# A nanobody against the ribosomal silencing factor RsfS

The surface of RsfS covered by this nanobody combined an exposed β-strand, the loops beside it and a helical stretch. It offered backbone groups for hydrogen bonding, along with aromatic, aliphatic and charged side chains. All structures here were computed models of target and binder together, and all binding outcomes were predictions from them, not measurements.

Target sequence: MDTENFKNEIVEVLKEKKAKDLISIEVRDVTTLTDYFVICTGTSDRHRKSMADDVQEKAEALGMTVSMPVEGYNQSKWILIDCMDVVVNIFEKETRSRYNLEKLWSDGVLEEIRENNKEEKK

Starting nanobody: QVQLQESGGGLVQAGGSLRLSCAASERISDILIMGWYRQAPGKEREFVATISSAGLIDYADSVKGRFTISRDNAKNTVYLQMNSLKPEDTAVYYCAAAQFGGGTVDEYWGQGTQVTVSS

The predicted pose of the binder on its target:
């Protein structure tokens, strides 16, 4: 699966889970670390954990290598899921503002992802 | 666990300079991002500057052109060079680090160092 299609599959999982302020940043022409950063906000510890679980499950179903979250990630304010060519960041709101990854990676190609329901994604 | 120790704070006249240091107990190349934050009395903690493990740097607009963040991997230390200091820069300055711990990013904070800029 090419990396853009993989990134789109992950974005759809996060849209279905109602991730807030969902963006992607294409960085393949800026760094060799990854091709995409996907960044979003979850509204509670449970919401962030649920999104991380679904992202991990989707990536594994697509045959990707994913780092396993350690115990206690359901209390984390910043969950990072390293899918190699796509790195997913699931933040609590204040923590996201603290590190401001979209400003750090402003030389990349930013895409804001509009929230929609499942019927609109067809 | 990362331990952070700030130093270099003090009292300085407006227009002066200070250099803050933050020594880390772990190699700073293994830490995703390190930064400086400040808190003035009665105000919320605010962003000053960050530097990532890839060397990407960000500044708050209020300090651009006056402050410079840097790192020295051999000394395991991040610096904040503060020039052209103003009374509104008076605050406790905290060093923070974000370290990847296998699915989560853990935050660590130093104890803070006081910077006082007199008019």
């Amino acid at each position: 699966m090419d990396t853009e299609n993989f990134k789109n599959e992950i974005v759809e999982v996060l849209k279905e889970k109602k991730a807030k302020d969902l963006i992607s940043i294409e960085v393949r022409d800026v760094t060799t670390l990854t091709d995409y950063f996907v960044i979003c906000t979850g509204t509670s510890d449970r919401h962030r954990k649920s999104m991380a679980d679904d992202v991990q499950e989707k990536a594994e179903a697509l045959g990707m290598t994913v780092s396993m979250p350690v115990e206690g990630y359901n209390q984390s304010k910043w969950i990072l899921i390293d899918c190699m060519d796509v790195v997913v960041n699931i933040f609590e709101k204040e923590t996201r503002s603290r590190y401001n990854l979209e400003k750090l990676w402003s030389d990349g190609v930013l895409e804001e992802i509009r929230e929609n329901n499942k019927e609109e994604k067809k | 666990q990362v331990q952070l120790q700030e130093s270099g704070g003090g009292l300085v006249q407006a227009g002066g300079s200070l250099r803050l240091s933050c020594a880390a107990s772990e190699r700073i190349s293994d830490i995703l991002i390190m930064g400086w934050y400040r808190q003035a009395p009665g105000k919320e903690r605010e962003f000053v500057a960050t530097i990532s493990s890839a060397g990407l740097i960000d500044y708050a607009d209020s300090v651009k052109g006056r402050f410079t963040i840097s790192r020295d991997n051999a000394k395991n230390t991040v610096y904040l060079q503060m020039n052209s200091l103003k009374p509104e820069d008076t605050a406790v300055y905290y060093c923070a680090a974000a370290q990847f711990g296998g699915g989560t990013v853990d935050e660590y904070w130093g104890q803070g160092t006081q910077v006082t800029v007199s008019s």

Residues are numbered sequentially along each chain, not by an antibody scheme. In the starting model, the binder's CDR3 loop ran along the target strand carrying Trp78 and Leu80 and also reached target Arg98 and Tyr99. CDR2 lay against target Lys103, Leu104 and Trp105. Each variant was made from, and compared with, the best design so far, called the template.

1. F100N replaced a CDR3 phenylalanine that rested against target Leu80. Predicted binding was greatly reduced, and the nanobody could not be placed reliably on the target. Asparagine is short and polar, so it probably could not cover the leucine as the ring had.

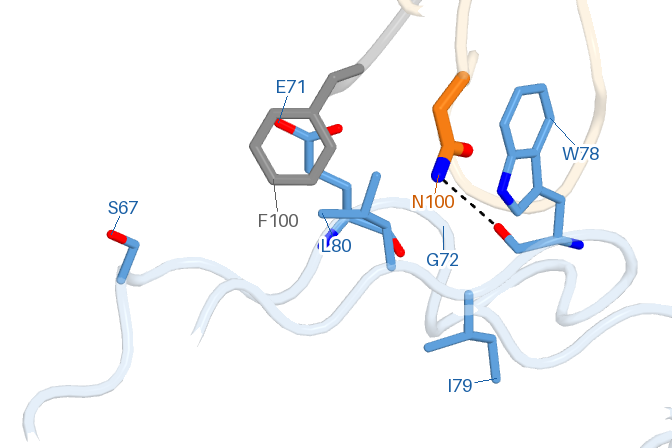
F100N, with the old side chain in gray, the new one in orange and target residues, including Trp78, Ile79 and Leu80, in blue. These views use one predicted model apiece and draw its polar contacts as dashes; only those that persist from model to model count as bonds in the text.

2. V105A trimmed a CDR3 valine that touched target Trp78 and Leu80 and shared a backbone hydrogen bond with Trp78. The substitution was predicted to destabilize the complex severely. No dependable pose emerged. Alanine can make the same backbone bond, which suggests that the valine's two methyl groups supplied important packing.

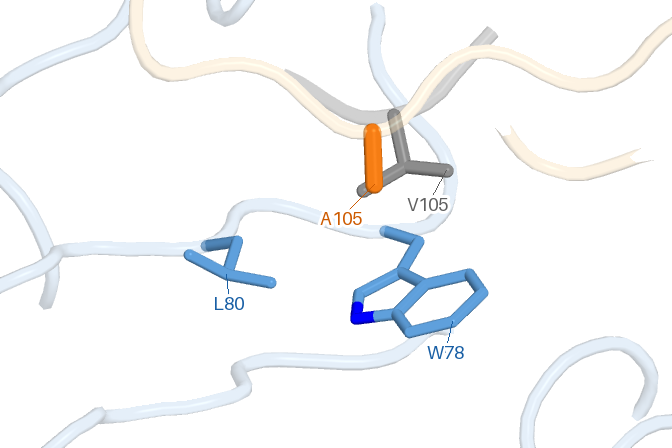
V105A beside target Trp78 and Leu80.

3. G103S added a small polar side chain to a CDR3 glycine whose backbone was hydrogen bonded to that of target Leu80. Predicted affinity was much lower, and the binding geometry became uncertain. The hydroxyl may have been shielded from water without finding a partner, though there were no reliable contacts to confirm this.

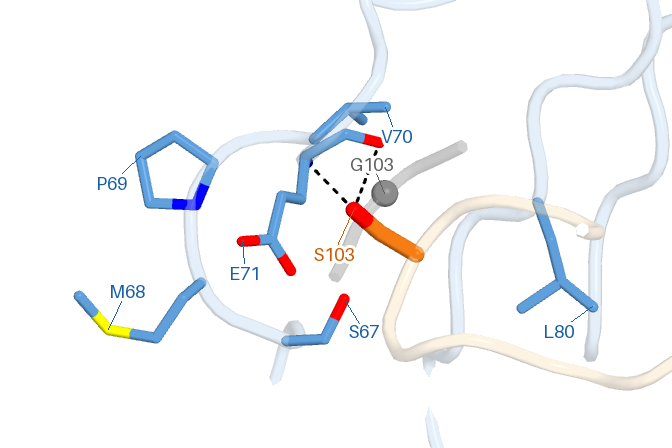
G103S with target Met68, Pro69, Val70 and Leu80.

4. I33V/Y59F shortened a CDR1 isoleucine lying on target Tyr99 and removed the hydroxyl from a CDR2 tyrosine whose backbone bonded to target Lys103. Together they sharply reduced predicted binding and left no convincing model of the complex. Lost packing on target Tyr99 is a plausible cause, since phenylalanine keeps the backbone unchanged, but neither substitution was tested alone.

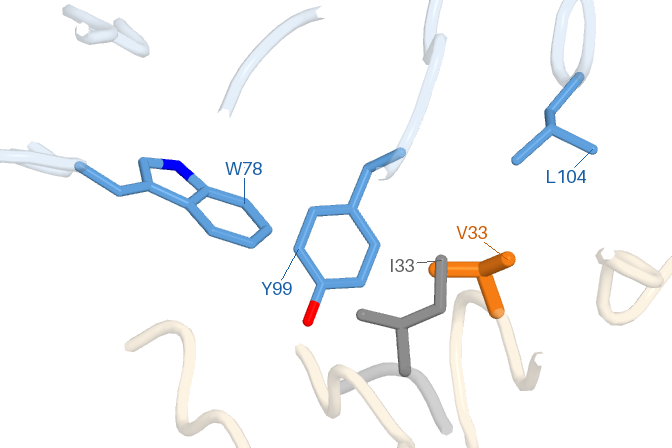
I33V among target Trp78, Tyr99 and Leu104.

5. L32F enlarged a CDR1 leucine that only grazed target Leu80. Predicted affinity was lower, so the starting design remained the template. The variant's position on the target was unclear, and so was the cause, although a rigid ring may have been hard to fit at the margin of the interface.

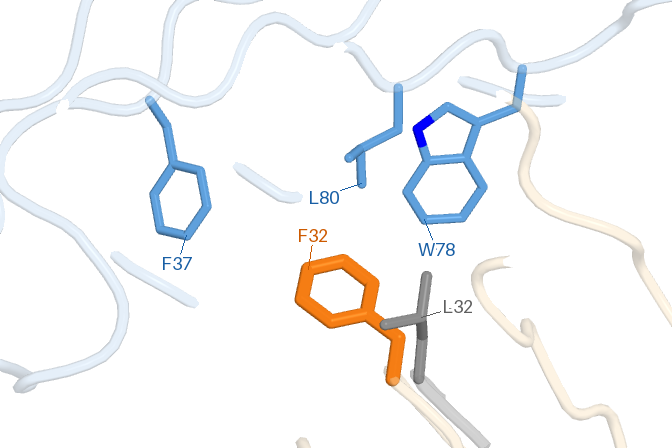
L32F near target Phe37, Trp78 and Leu80.

6. F100R put a long, positively charged side chain in place of the CDR3 phenylalanine on target Leu80. Predicted binding was improved, and this variant became the template. The arginine kept the Leu80 contact and also reached target Asp82, forming a salt bridge. Its hydrocarbon stem probably stood in for the ring while its tip paired with the acid, two things the earlier asparagine was poorly equipped to do.

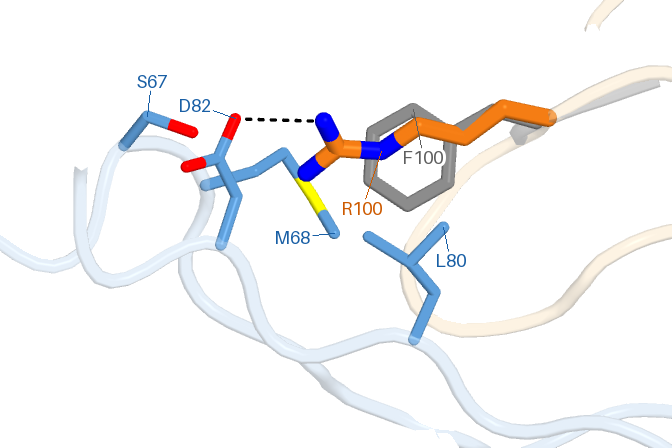
F100R with target Ser67, Met68, Leu80 and Asp82.

7. E107F replaced a CDR3 glutamate that lay against target Arg98 and Tyr99, making a salt bridge with the first and a hydrogen bond with the second. The change was predicted to destabilize the complex strongly, and the modelling gave no trustworthy arrangement. A phenyl ring can form neither polar interaction, which likely accounted for the loss.

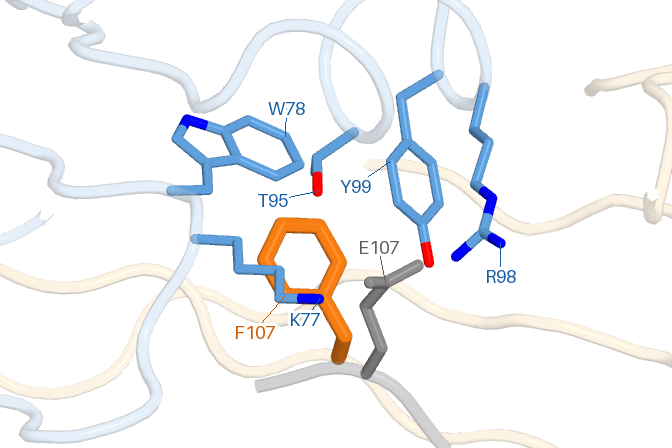
E107F beside target Thr95, Arg98 and Tyr99.

8. V105R introduced arginine at the CDR3 valine that sat on target Trp78 and Leu80. Predicted affinity fell steeply, with no well-defined binding mode. A long, charged side chain was probably difficult to accommodate on this nonpolar patch, particularly with the positive charge of target Arg98 nearby.

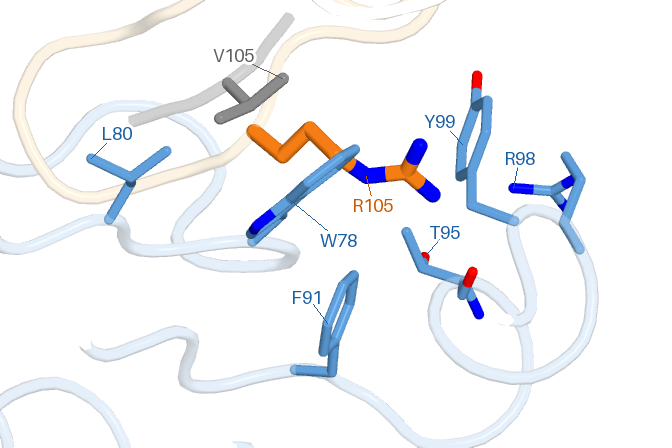
V105R laid onto the template's pose, with target Trp78, Leu80, Phe91 and Arg98.

9. L56P exchanged a CDR2 leucine, in contact with target Leu104 and Trp105, for proline. This was predicted to stabilize the complex, and it joined F100R in the template. The proline touched the same target residues, while binder Ala54 gained contacts with target Leu33 and Trp105. Proline restricts the backbone, so it may have held CDR2 in a shape that fitted this hydrophobic patch more closely.

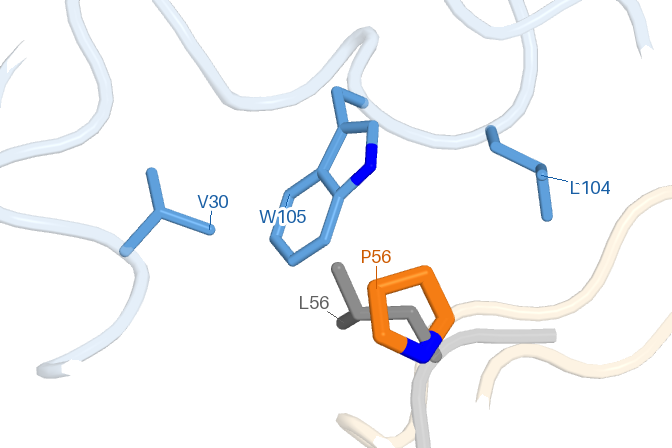
L56P with target Val30, Leu104 and Trp105.

10. Q99K/G103F altered two CDR3 residues, a glutamine with no consistent target contact and the glycine bonded to the backbone of target Leu80. Predicted affinity was higher, and both substitutions were carried forward. Binder Phe103 kept the backbone bond and spread its ring over target Gln56, Val66, Met68, Pro69 and Tyr73. Binder Lys99 found no lasting partner, and binder Leu32 lost a contact with target Trp78. The ring's new packing is the likelier source of the gain, but no variant separated it from the lysine. Its fit also suggests that size alone was not the problem with serine here.

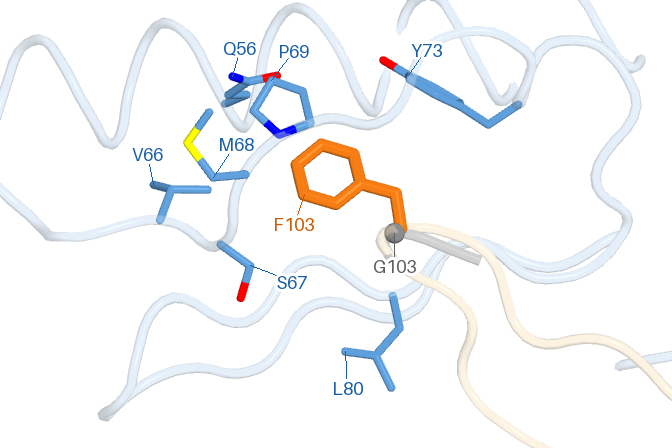
G103F among target Gln56, Val66, Met68, Pro69 and Tyr73.

11. D58E lengthened a CDR2 aspartate that touched target Lys103 and Leu104 and formed a salt bridge with the lysine. Predicted binding was reduced. Glutamate made the same contacts, salt bridge included, so these did not explain the result. One possibility is that the more flexible side chain cost more to hold in place.

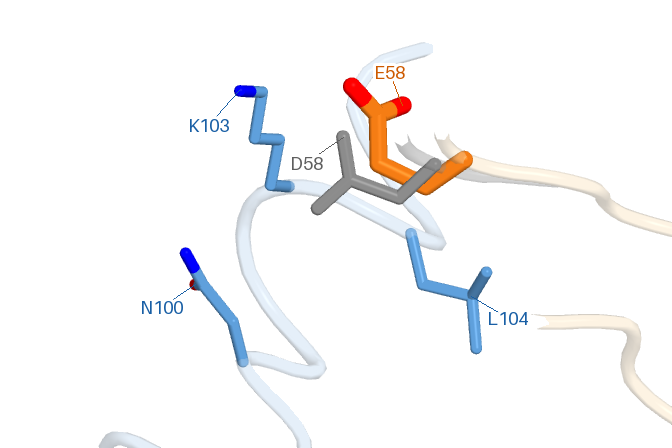
D58E beside target Asn100, Lys103 and Leu104.

12. D58S/A98D removed the CDR2 acid paired with target Lys103 and placed an acid at a CDR3 alanine tucked against target Trp78 and Tyr99. The pair was predicted to destabilize the complex greatly, and no credible pose remained. Losing the salt bridge, burying a charge against aromatic rings, or both could have been responsible.

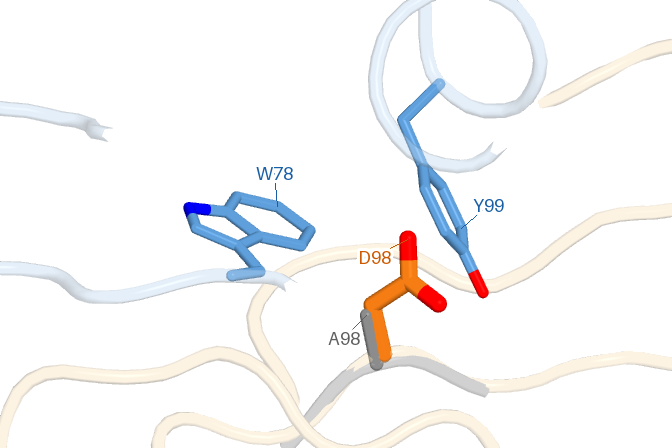
A98D laid onto the template's pose, with target Trp78 and Tyr99.

13. V105I added one carbon to the CDR3 valine on target Trp78 and Leu80. Predicted affinity was lower than the template's. Isoleucine preserved the packing and the backbone bond, and binder Asp61 even regained a salt bridge with target Lys103, so the contacts gave no clear reason. The extra bulk may have disturbed a close fit against the strand.

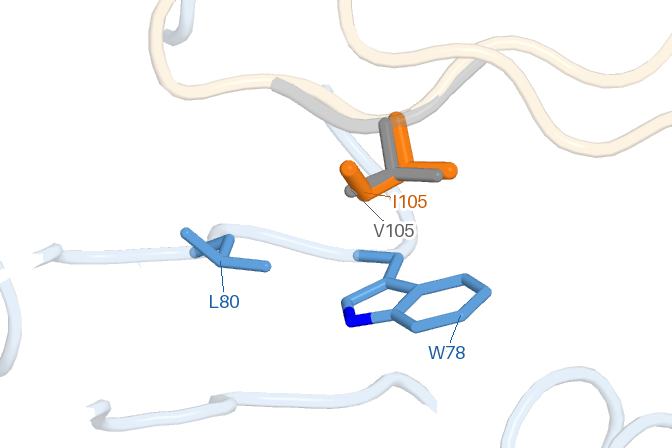
V105I with target Trp78 and Leu80.

14. E107Y placed tyrosine at the CDR3 glutamate that engaged target Arg98 and Tyr99. A large drop in predicted binding followed, and the nanobody had no settled position. Tyrosine can hydrogen bond, yet like phenylalanine it is bulky and uncharged, which suggests that a hydroxyl on a ring could not replace the carboxylate.

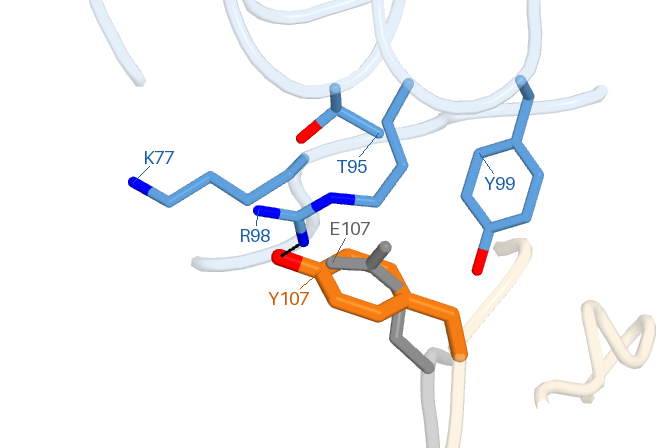
E107Y near target Lys77, Thr95, Arg98 and Tyr99.

15. V105E brought a negative charge to the CDR3 valine covering target Trp78 and Leu80. Predicted affinity was far lower, and the complex could not be modelled with confidence. Since both charges fared badly here, the likely problem was forcing a longer, water-loving side chain onto a nonpolar surface.

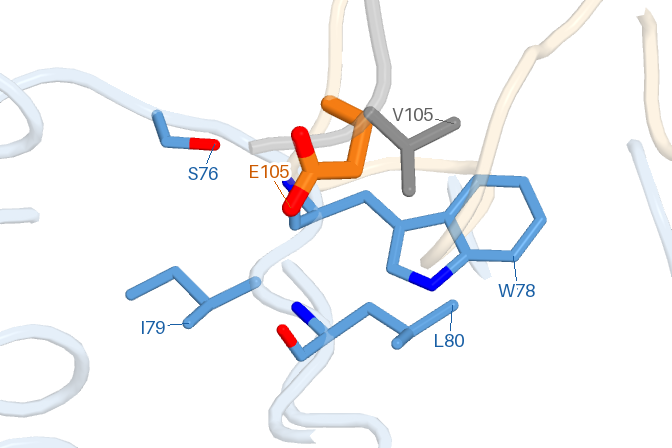
V105E laid onto the template's pose, with target Ser76, Trp78, Ile79 and Leu80.

16. D58Y/E107Q neutralized two binder acids, the aspartate paired with target Lys103 and the glutamate paired with target Arg98. Predicted binding was much reduced, and the template was kept. Binder Tyr58 still lay against target Lys103 and Leu104, and binder Gln107 hydrogen bonded to target Arg98 and Tyr99. However, both salt bridges were gone, as was that residue's packing on Arg98. Charge pairing therefore probably mattered, although the share of each substitution could not be determined.

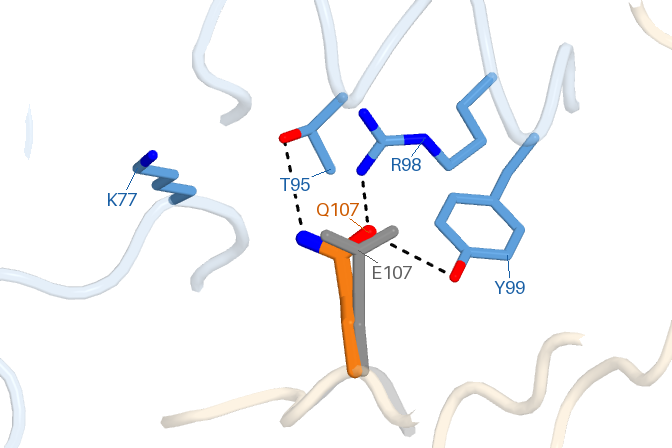
E107Q with target Lys77, Thr95, Arg98 and Tyr99.

The best design overall was variant 10, which carried L56P/Q99K/F100R/G103F. Its predicted affinity was far higher than that of the starting nanobody, and its interface was modelled with confidence.

Final nanobody: QVQLQESGGGLVQAGGSLRLSCAASERISDILIMGWYRQAPGKEREFVATISSAGPIDYADSVKGRFTISRDNAKNTVYLQMNSLKPEDTAVYYCAAAKRGGFTVDEYWGQGTQVTVSS

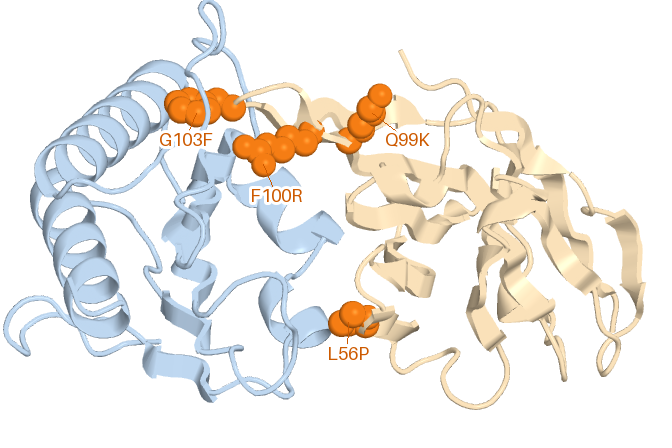
The whole final complex, with the target in pale blue, the binder in pale orange and the side chains that differ from the start as orange spheres.

On this surface of RsfS, the predictions favored a CDR3 whose backbone paired with the target strand at Trp78 and Leu80, with closely matched side chains around it. Valine was preferred at binder position 105 over smaller, larger and charged alternatives. Binder position 100 did best with arginine, which covered target Leu80 and reached Asp82. At binder position 103, the favored design laid a phenylalanine against the target loop around Met68 and Pro69, although this was only seen alongside binder Lys99.

Along the helical stretch, the predictions favored acids opposite the target's positive charges: binder Glu107 for target Arg98, and binder Asp58, in preference to glutamate, for target Lys103. Proline suited binder position 56, against target Leu104 and Trp105. Binder Ile33 and Ala98 provided nonpolar contact with target Tyr99, though each was changed only as part of a pair. The changes to avoid, by these predictions, were small polar residues at binder positions 100 and 103, phenylalanine at 32, aromatic rings at 107, either charge at 105, and removal of the acids at 58 and 107 together.